# Designing a minibinder against CowN

The binder in this example covers a largely helical surface of CowN, the N(2)-fixation sustaining protein of Magnetospirillum, along with a short strand and loop near the target's N terminus. Leucines and aromatic rings lie among charged side chains, so the surface presents both nonpolar and polar chemistry.

Target sequence: MADLARYTSFTSIDFEGNMGAVLRHLRRYLDDPALTNPFWQRFEQRLSQAEAAERPLADKLLLLHSHVYYMVELFEDHDDEAALAALRLLEEECF

The starting design is a minibinder of 91 residues: QRIAGIRILSPKPLTPEEAAKVALAAAKKATGKDLSVSSSELIAEHKGISARRFELESPDGSRVAQSNVRSKKRRPDESELLIVIDEKYLQ

A model of the two together, with the target as the first chain:
């Protein structure tokens, strides 16, 4: 059984770097008009809102947390091992 | 912004009400504050996987913490919460 609770100090964690790496990979797909759909368009709207919010770090982290499985599916469908590795690292270090 | 995170794994699915209670209890333990849910929103619901966002505030209206609850892909009966707290509110 995984930990029932984990306390993460962000002074030793590169939240922005880990989130940025995943978002760079994701953006390659979402910038392709052939892959765009209403689900990912809503994600992009929420990402823009998070970046403009009072607490952009927390809002962005939680947005990515809510979309991990959809990103896993997208990256697996394209055999994108680099993107999957970035996502795994985000989950291991920042969640 | 500086944050702290609390990850909680539940072996059972949680209703929105149950997830809110878990988030409130964890945030109270970390901050010493009696908090309430100021908003609850379904962020994603797609292909049998869902995630809900809670905002947690103190009685003075301060937005002390945010929380997600989501189902896990390989164990859809299980839930995972992440509670994010601005470091300035930690005990």

All structures and binding outcomes here come from computed predictions of the interface, and none has been checked by experiment.

At the start, the binder lays its strands across target L62, H65, S66, Y69 and Y70, while its first strand runs alongside target R6, Y7 and T8. Each new design is made from the best design so far and compared with it. Mutations are always in the binder, and residues belong to the binder unless marked as the target's.

1. I6Y/N68R is predicted to diminish binding sharply. In the starting design, I6 rests against target Y7, while N68 hydrogen bonds to target H65 and the backbone of target L62. Both replacements are larger and may crowd these sites, but the variant cannot be placed reliably, so the cause is uncertain.

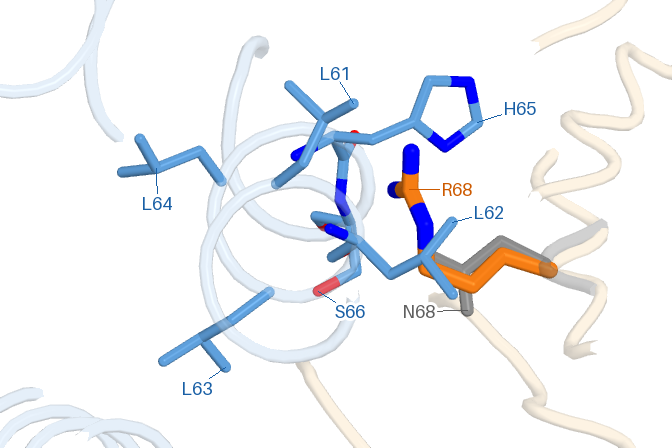
N68R is overlaid on the earlier pose near target L62, H65 and S66, with the old side chain gray, the new one orange and target residues blue. Throughout, dashed lines are the polar contacts of just the one model drawn; the text follows the consensus of the predictions, so the two can differ.

2. Q66T/L90A leaves predicted binding about the same. The shorter T66 still touches target L62 but gives up the hydrogen bond to target D59, and A90 loses leucine's contact with target Y7. These contacts may be dispensable, or offset by new packing elsewhere, such as I3 against target L61. Neither mutation is kept.

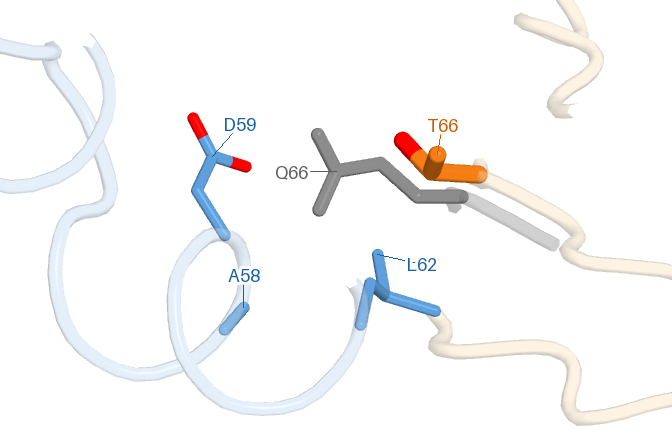
Q66T is shown with target A58, D59 and L62.

3. With I6L/N68Q, predicted binding is greatly diminished. Both changes look conservative, yet no dependable model of the complex emerges. Leucine branches differently from the isoleucine that meets target Y7, and glutamine extends the amide that bonds to target L62 and H65. Precise shape probably matters at one or both positions.

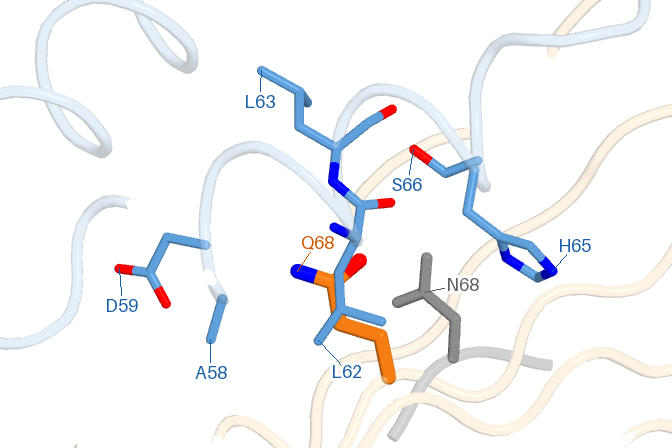
N68Q is overlaid on the earlier pose near target L62, H65 and S66.

4. K47Y/L82G is predicted to diminish binding severely. Tyrosine cannot reproduce the salt bridge from K47 to target E73, and glycine removes the side chain nestled among target L61, L62, H65 and F95. Either loss could account for the result, and the variant's position on the target is unresolved.

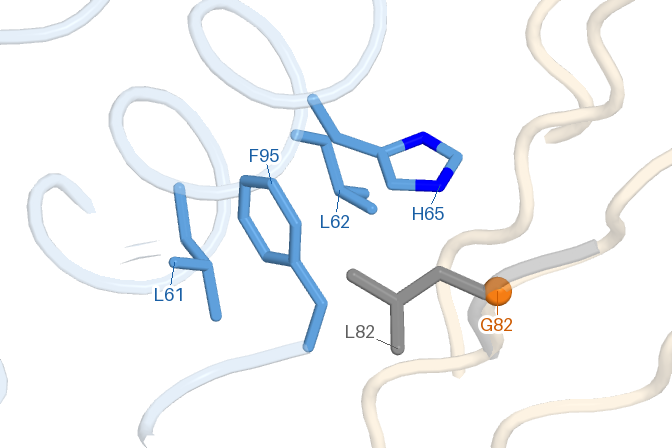
L82G is overlaid on the earlier pose among target L61, L62, H65 and F95.

5. The pair S67G/E87F strongly diminishes predicted binding. S67 only grazes target L62, and E87 lies against target F10. With no trustworthy placement of the variant, these modest contacts explain little. One possibility is that flexible glycine destabilizes the strand carrying Q66, N68 and R70.

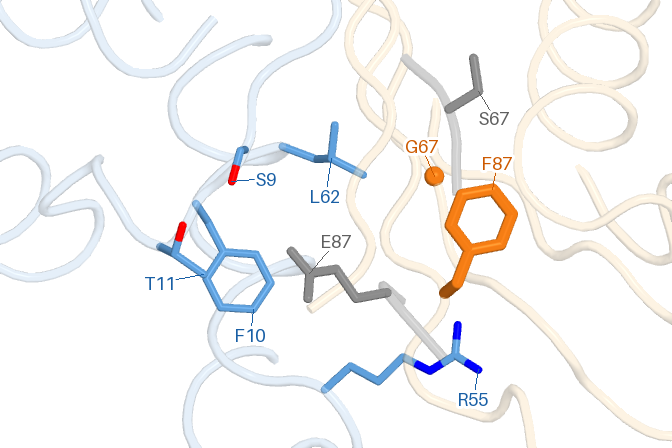
S67G/E87F is overlaid on the earlier pose near target F10, R55 and L62.

6. H46A/L82R is expected to diminish binding greatly. Alanine removes the ring that meets target F39 and Y70, while arginine brings a charge to the mostly nonpolar site around target L61, L62 and F95. Burying a charge is generally costly, but the complex is too uncertain to assign the loss to either mutation.

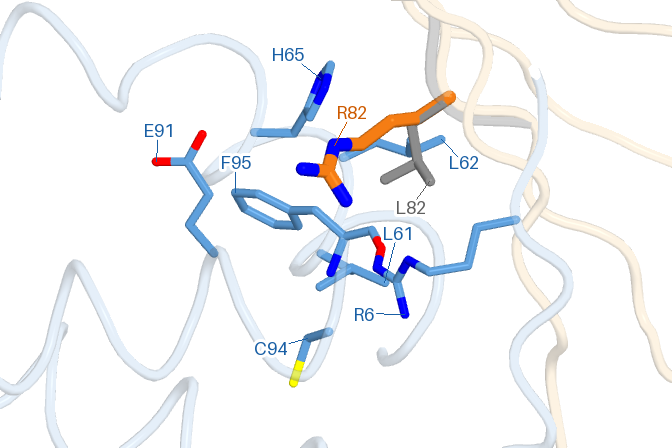
L82R is overlaid on the earlier pose near target L61, L62, H65, E91 and F95.

7. E78R is predicted to boost binding. Neither side chain makes a lasting contact with the target, so direct interactions do not explain the gain. Elsewhere, R70 trades packing against target V68 for target Y69, and L82 loses touch with target L61. The charge reversal may suit a target that is acidic overall. This becomes the best design so far, and E78R is carried forward.

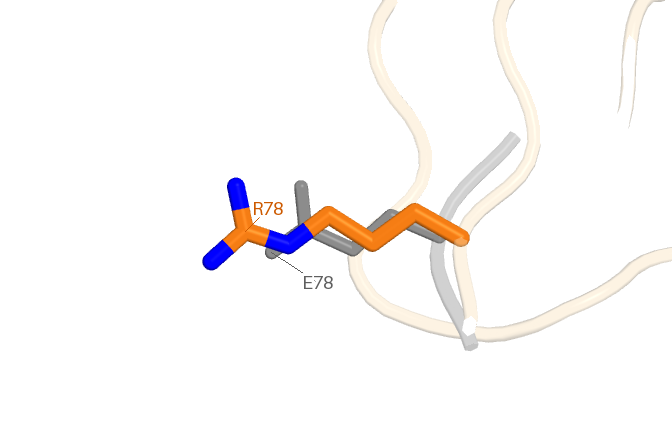
E78R is shown with no target residue close enough to be drawn.

8. I6Q/A44K diminishes predicted binding. Q6 still meets target Y7, but neighboring R7 loses its backbone hydrogen bond to target R6. K44 gives up alanine's contact with target Y70, and R63 switches its salt bridge from target E54 to target D59. Looser strand pairing or the loss of alanine's close fit could be responsible.

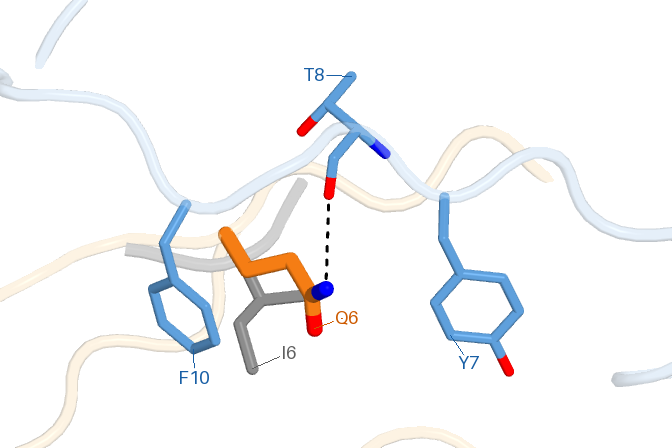
I6Q is shown near target Y7, T8 and F10, with the old binder overlaid on the new pose.

9. For I3V/I6M, the prediction is sharply diminished binding. V3 retains the contacts with target F15 and L57, but M6 meets target F10 in place of target Y7, and the binder shifts on the surface. R7 loses both its backbone bond to target R6 and a salt bridge to target E91. One or both isoleucines may help hold the first strand in position.

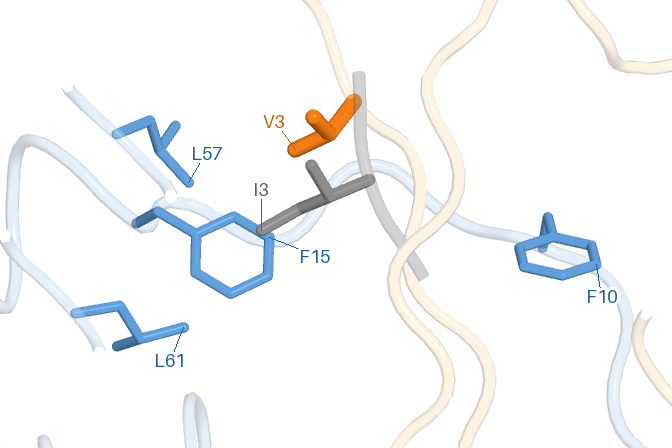
I3V is shown with target F10, F15, L57 and L61.

10. I43Q/E45R is predicted to diminish binding. Position 43 exchanges packing against target R46 for a hydrogen bond to it, while position 45 only brushes target Y70 before and after. R53 also gains a salt bridge to target D59. The new polar interactions, which compete with water, may be worth less than the lost packing, although the charge reversal could also contribute.

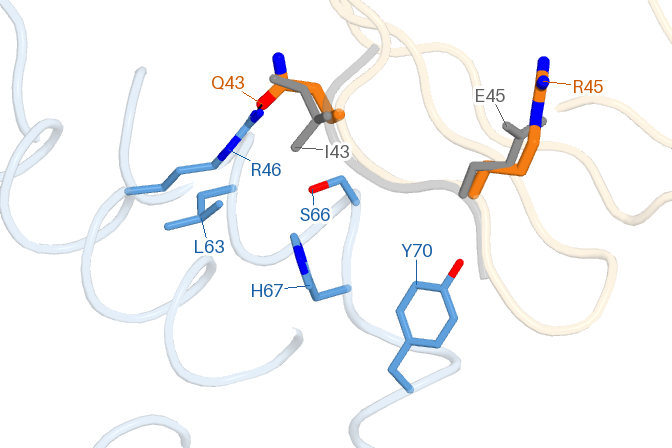
I43Q/E45R is shown with target R46, S66 and Y70.

11. R7K alone diminishes predicted binding. Lysine preserves the positive charge and the contact with target F95, but loses the salt bridge to target E91 and the backbone bond to target R6. Hydrogen bonds from R70 and E80 to target H65 also disappear. Arginine's reach and broad guanidinium group seem to supply something that charge alone does not.

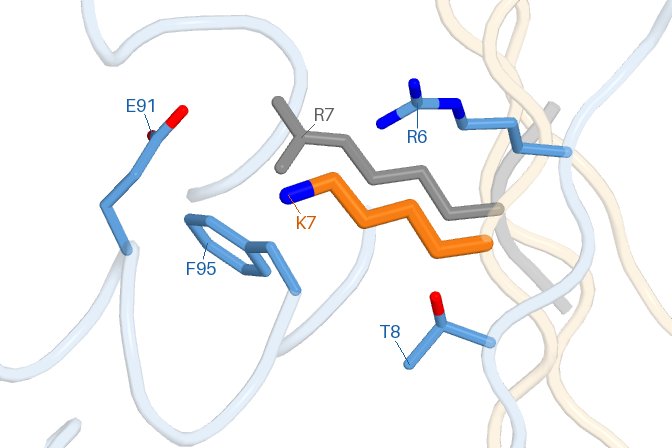
R7K is shown with target R6, T8, E91 and F95.

12. R53L/R70I is predicted to boost binding. L53 keeps the contact with target L62. I70 surrenders arginine's hydrogen bonds to target H65 and its salt bridge to target E91, and lies against target H65, S66 and Y69. Nearby, E80 moves its hydrogen bond from target H65 to target Y69. Compact nonpolar side chains may cover this helix with a smaller cost of shedding water, though the two contributions cannot be separated. Both mutations join E78R in the best design so far.

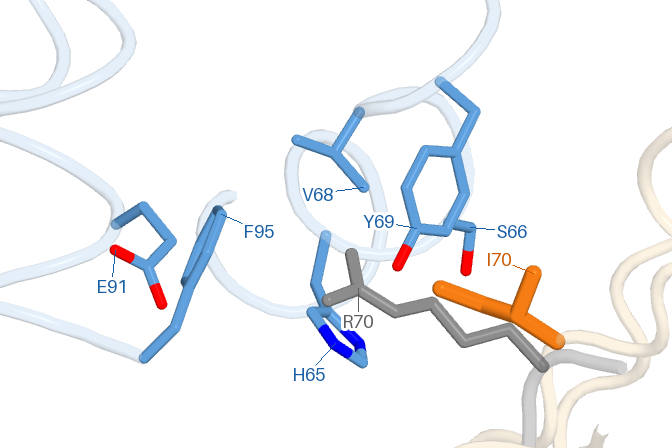
R70I is shown with target H65, S66, Y69 and E91.

13. P11D/K72R has little effect on predicted binding. Proline has no persistent target contact, whereas D11 approaches the like charge of target D3. R72 rests on target Y69 just as lysine does. The pair appears to add no favorable contact and is not retained.

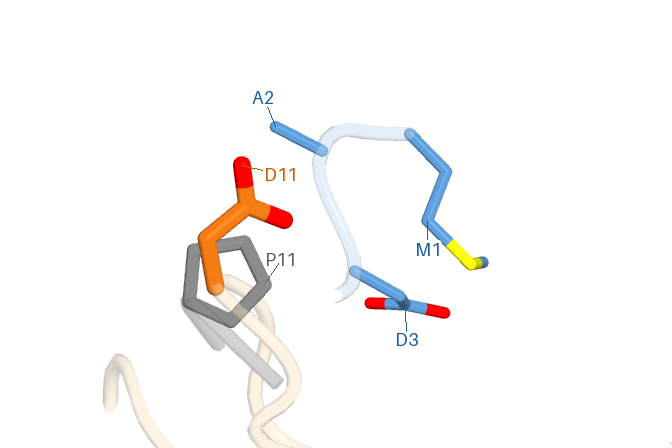
P11D is shown with target M1, A2 and D3.

14. With R74K, predicted binding is essentially unchanged. The salt bridge to target E73 disappears, while P11 picks up a contact with target D3. This loop's salt bridge seems to contribute little, perhaps because K47 also pairs with target E73. R74 stays.

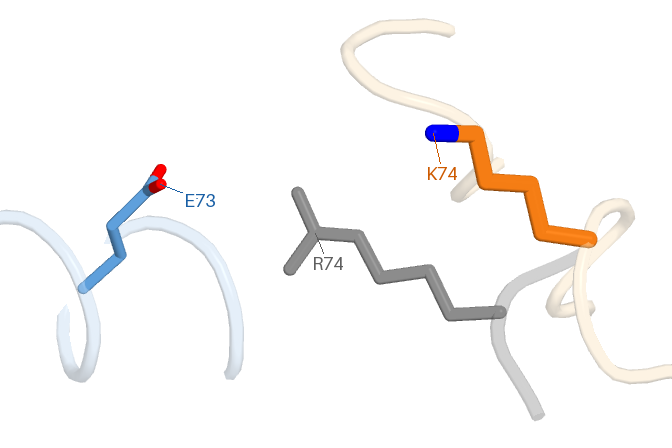
R74K is shown with target E73.

15. E80T/L82I is expected to diminish binding. T80 loses glutamate's hydrogen bond and packing with target Y69 and only skims target H65. I82 still meets target L62, H65 and F95 but no longer reaches target L61, and R7 loses its salt bridge to target E91. Any of these losses may contribute.

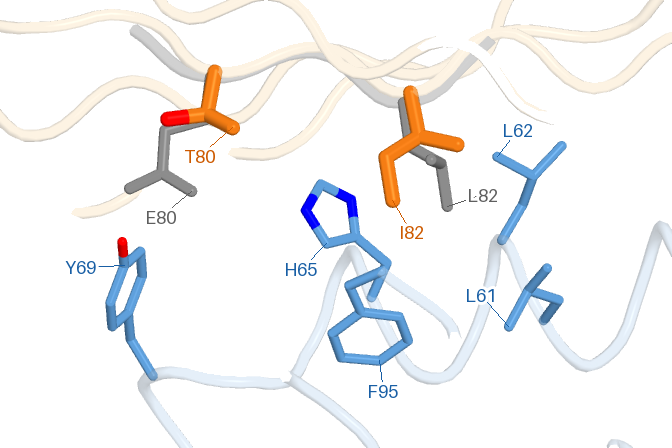
E80T/L82I is shown with target L61, L62, H65, Y69 and F95.

16. N68D holds predicted binding about level. Aspartate is nearly the same shape as asparagine, and it still touches target L62 and hydrogen bonds to target H65 and S66, the latter through the backbone. This suggests that size matters more than neutrality here, although the longer residues in designs 1 and 3 come paired with I6 mutations. N68 is retained.

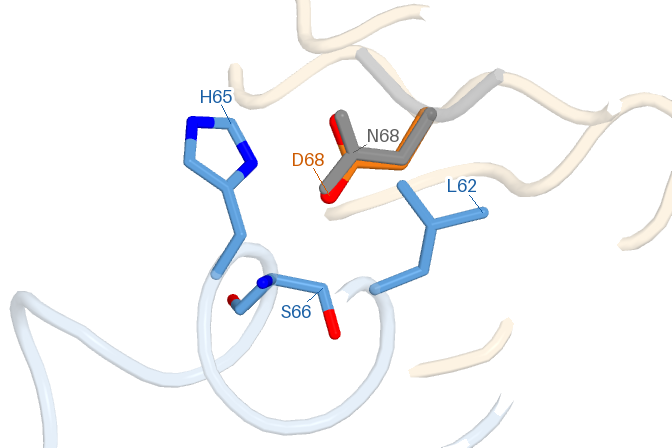
N68D is shown with target L62, H65 and S66.

17. G5I/K72R makes no appreciable difference to predicted binding. Glycine has only glancing contact with target R6, Y7 and F10, whereas isoleucine reaches target F15 and L61. Position 72 stays against target Y69. The contacts do not explain why the added nonpolar packing brings no gain, and the pair is set aside.

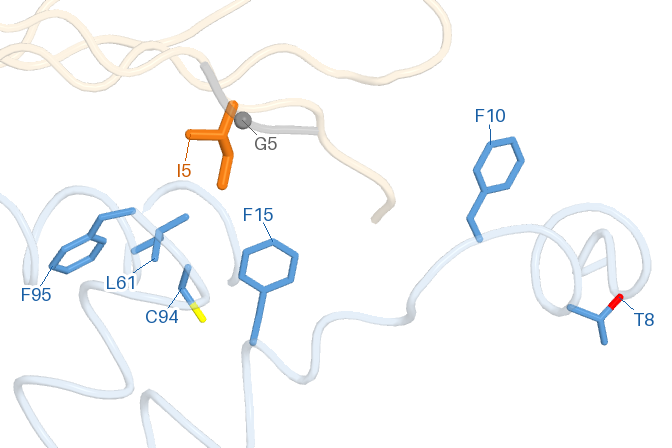
G5I is shown with target F10, F15, L61 and F95.

18. G5I/D86P leaves predicted binding much as it is. I5 again meets target F15 and L61, proline stays at the fringe of target R55 as aspartate does, and R78 gains a hydrogen bond to target Y69. In both pairings, isoleucine at position 5 appears tolerated without clear benefit. Neither mutation is carried forward.

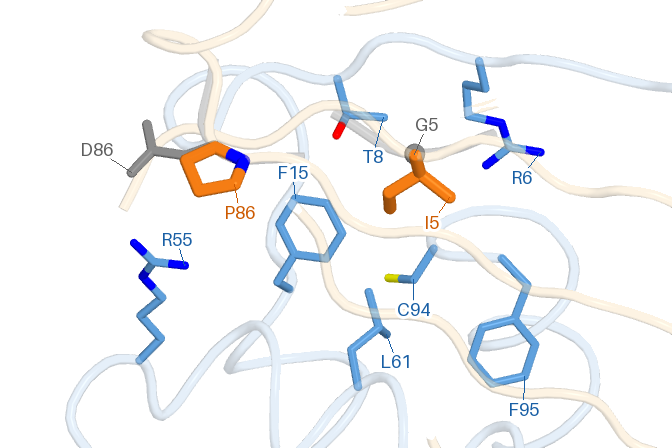
G5I/D86P is shown with target F15, R55 and L61.

The best design overall is design 12, which carries R53L/R70I/E78R and is predicted to bind far better than the starting design.

Final sequence: QRIAGIRILSPKPLTPEEAAKVALAAAKKATGKDLSVSSSELIAEHKGISARLFELESPDGSRVAQSNVISKKRRPDRSELLIVIDEKYLQ

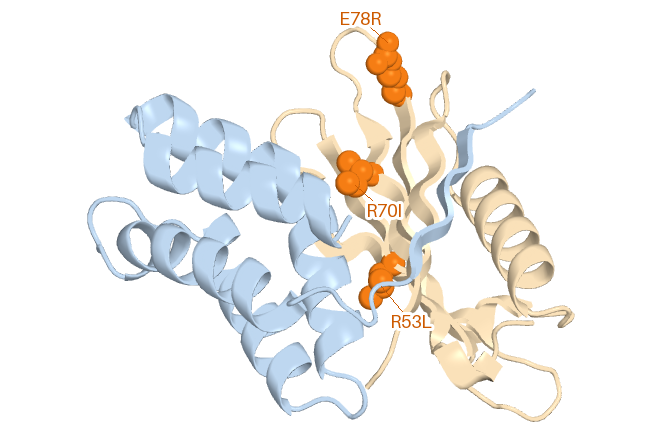
The final complex is shown with the target pale blue, the binder pale orange and the side chains of R53L/R70I/E78R as orange spheres.

Against this surface of CowN, the predictions favor a largely nonpolar sheet over the target helix that runs through L61, L62, H65, S66 and Y69. L53 and I70 together are preferred to arginines, and I49, A51, L82 and V84 complete the cover. Within it, a short hydrogen-bonding residue, asparagine or aspartate, suits position 68, while E80 reaches target Y69. Along the first strand, the favored arrangement has I3 against target F10, F15 and L57, I6 against target Y7, and arginine rather than lysine at position 7, beside target E91 and F95. At the other edge, it keeps I43 on target R46, A44 and H46 on target F39 and Y70, and K47 paired with target E73. Arginine is preferred to glutamate at position 78, even without a direct contact.

The predictions disfavor designs that replace I6 or L82, lengthen residue 68, make residue 43 polar or put glycine at position 67. Each of these warnings rests on paired mutations, so it is less certain than the single-mutation evidence for arginine at positions 7 and 78.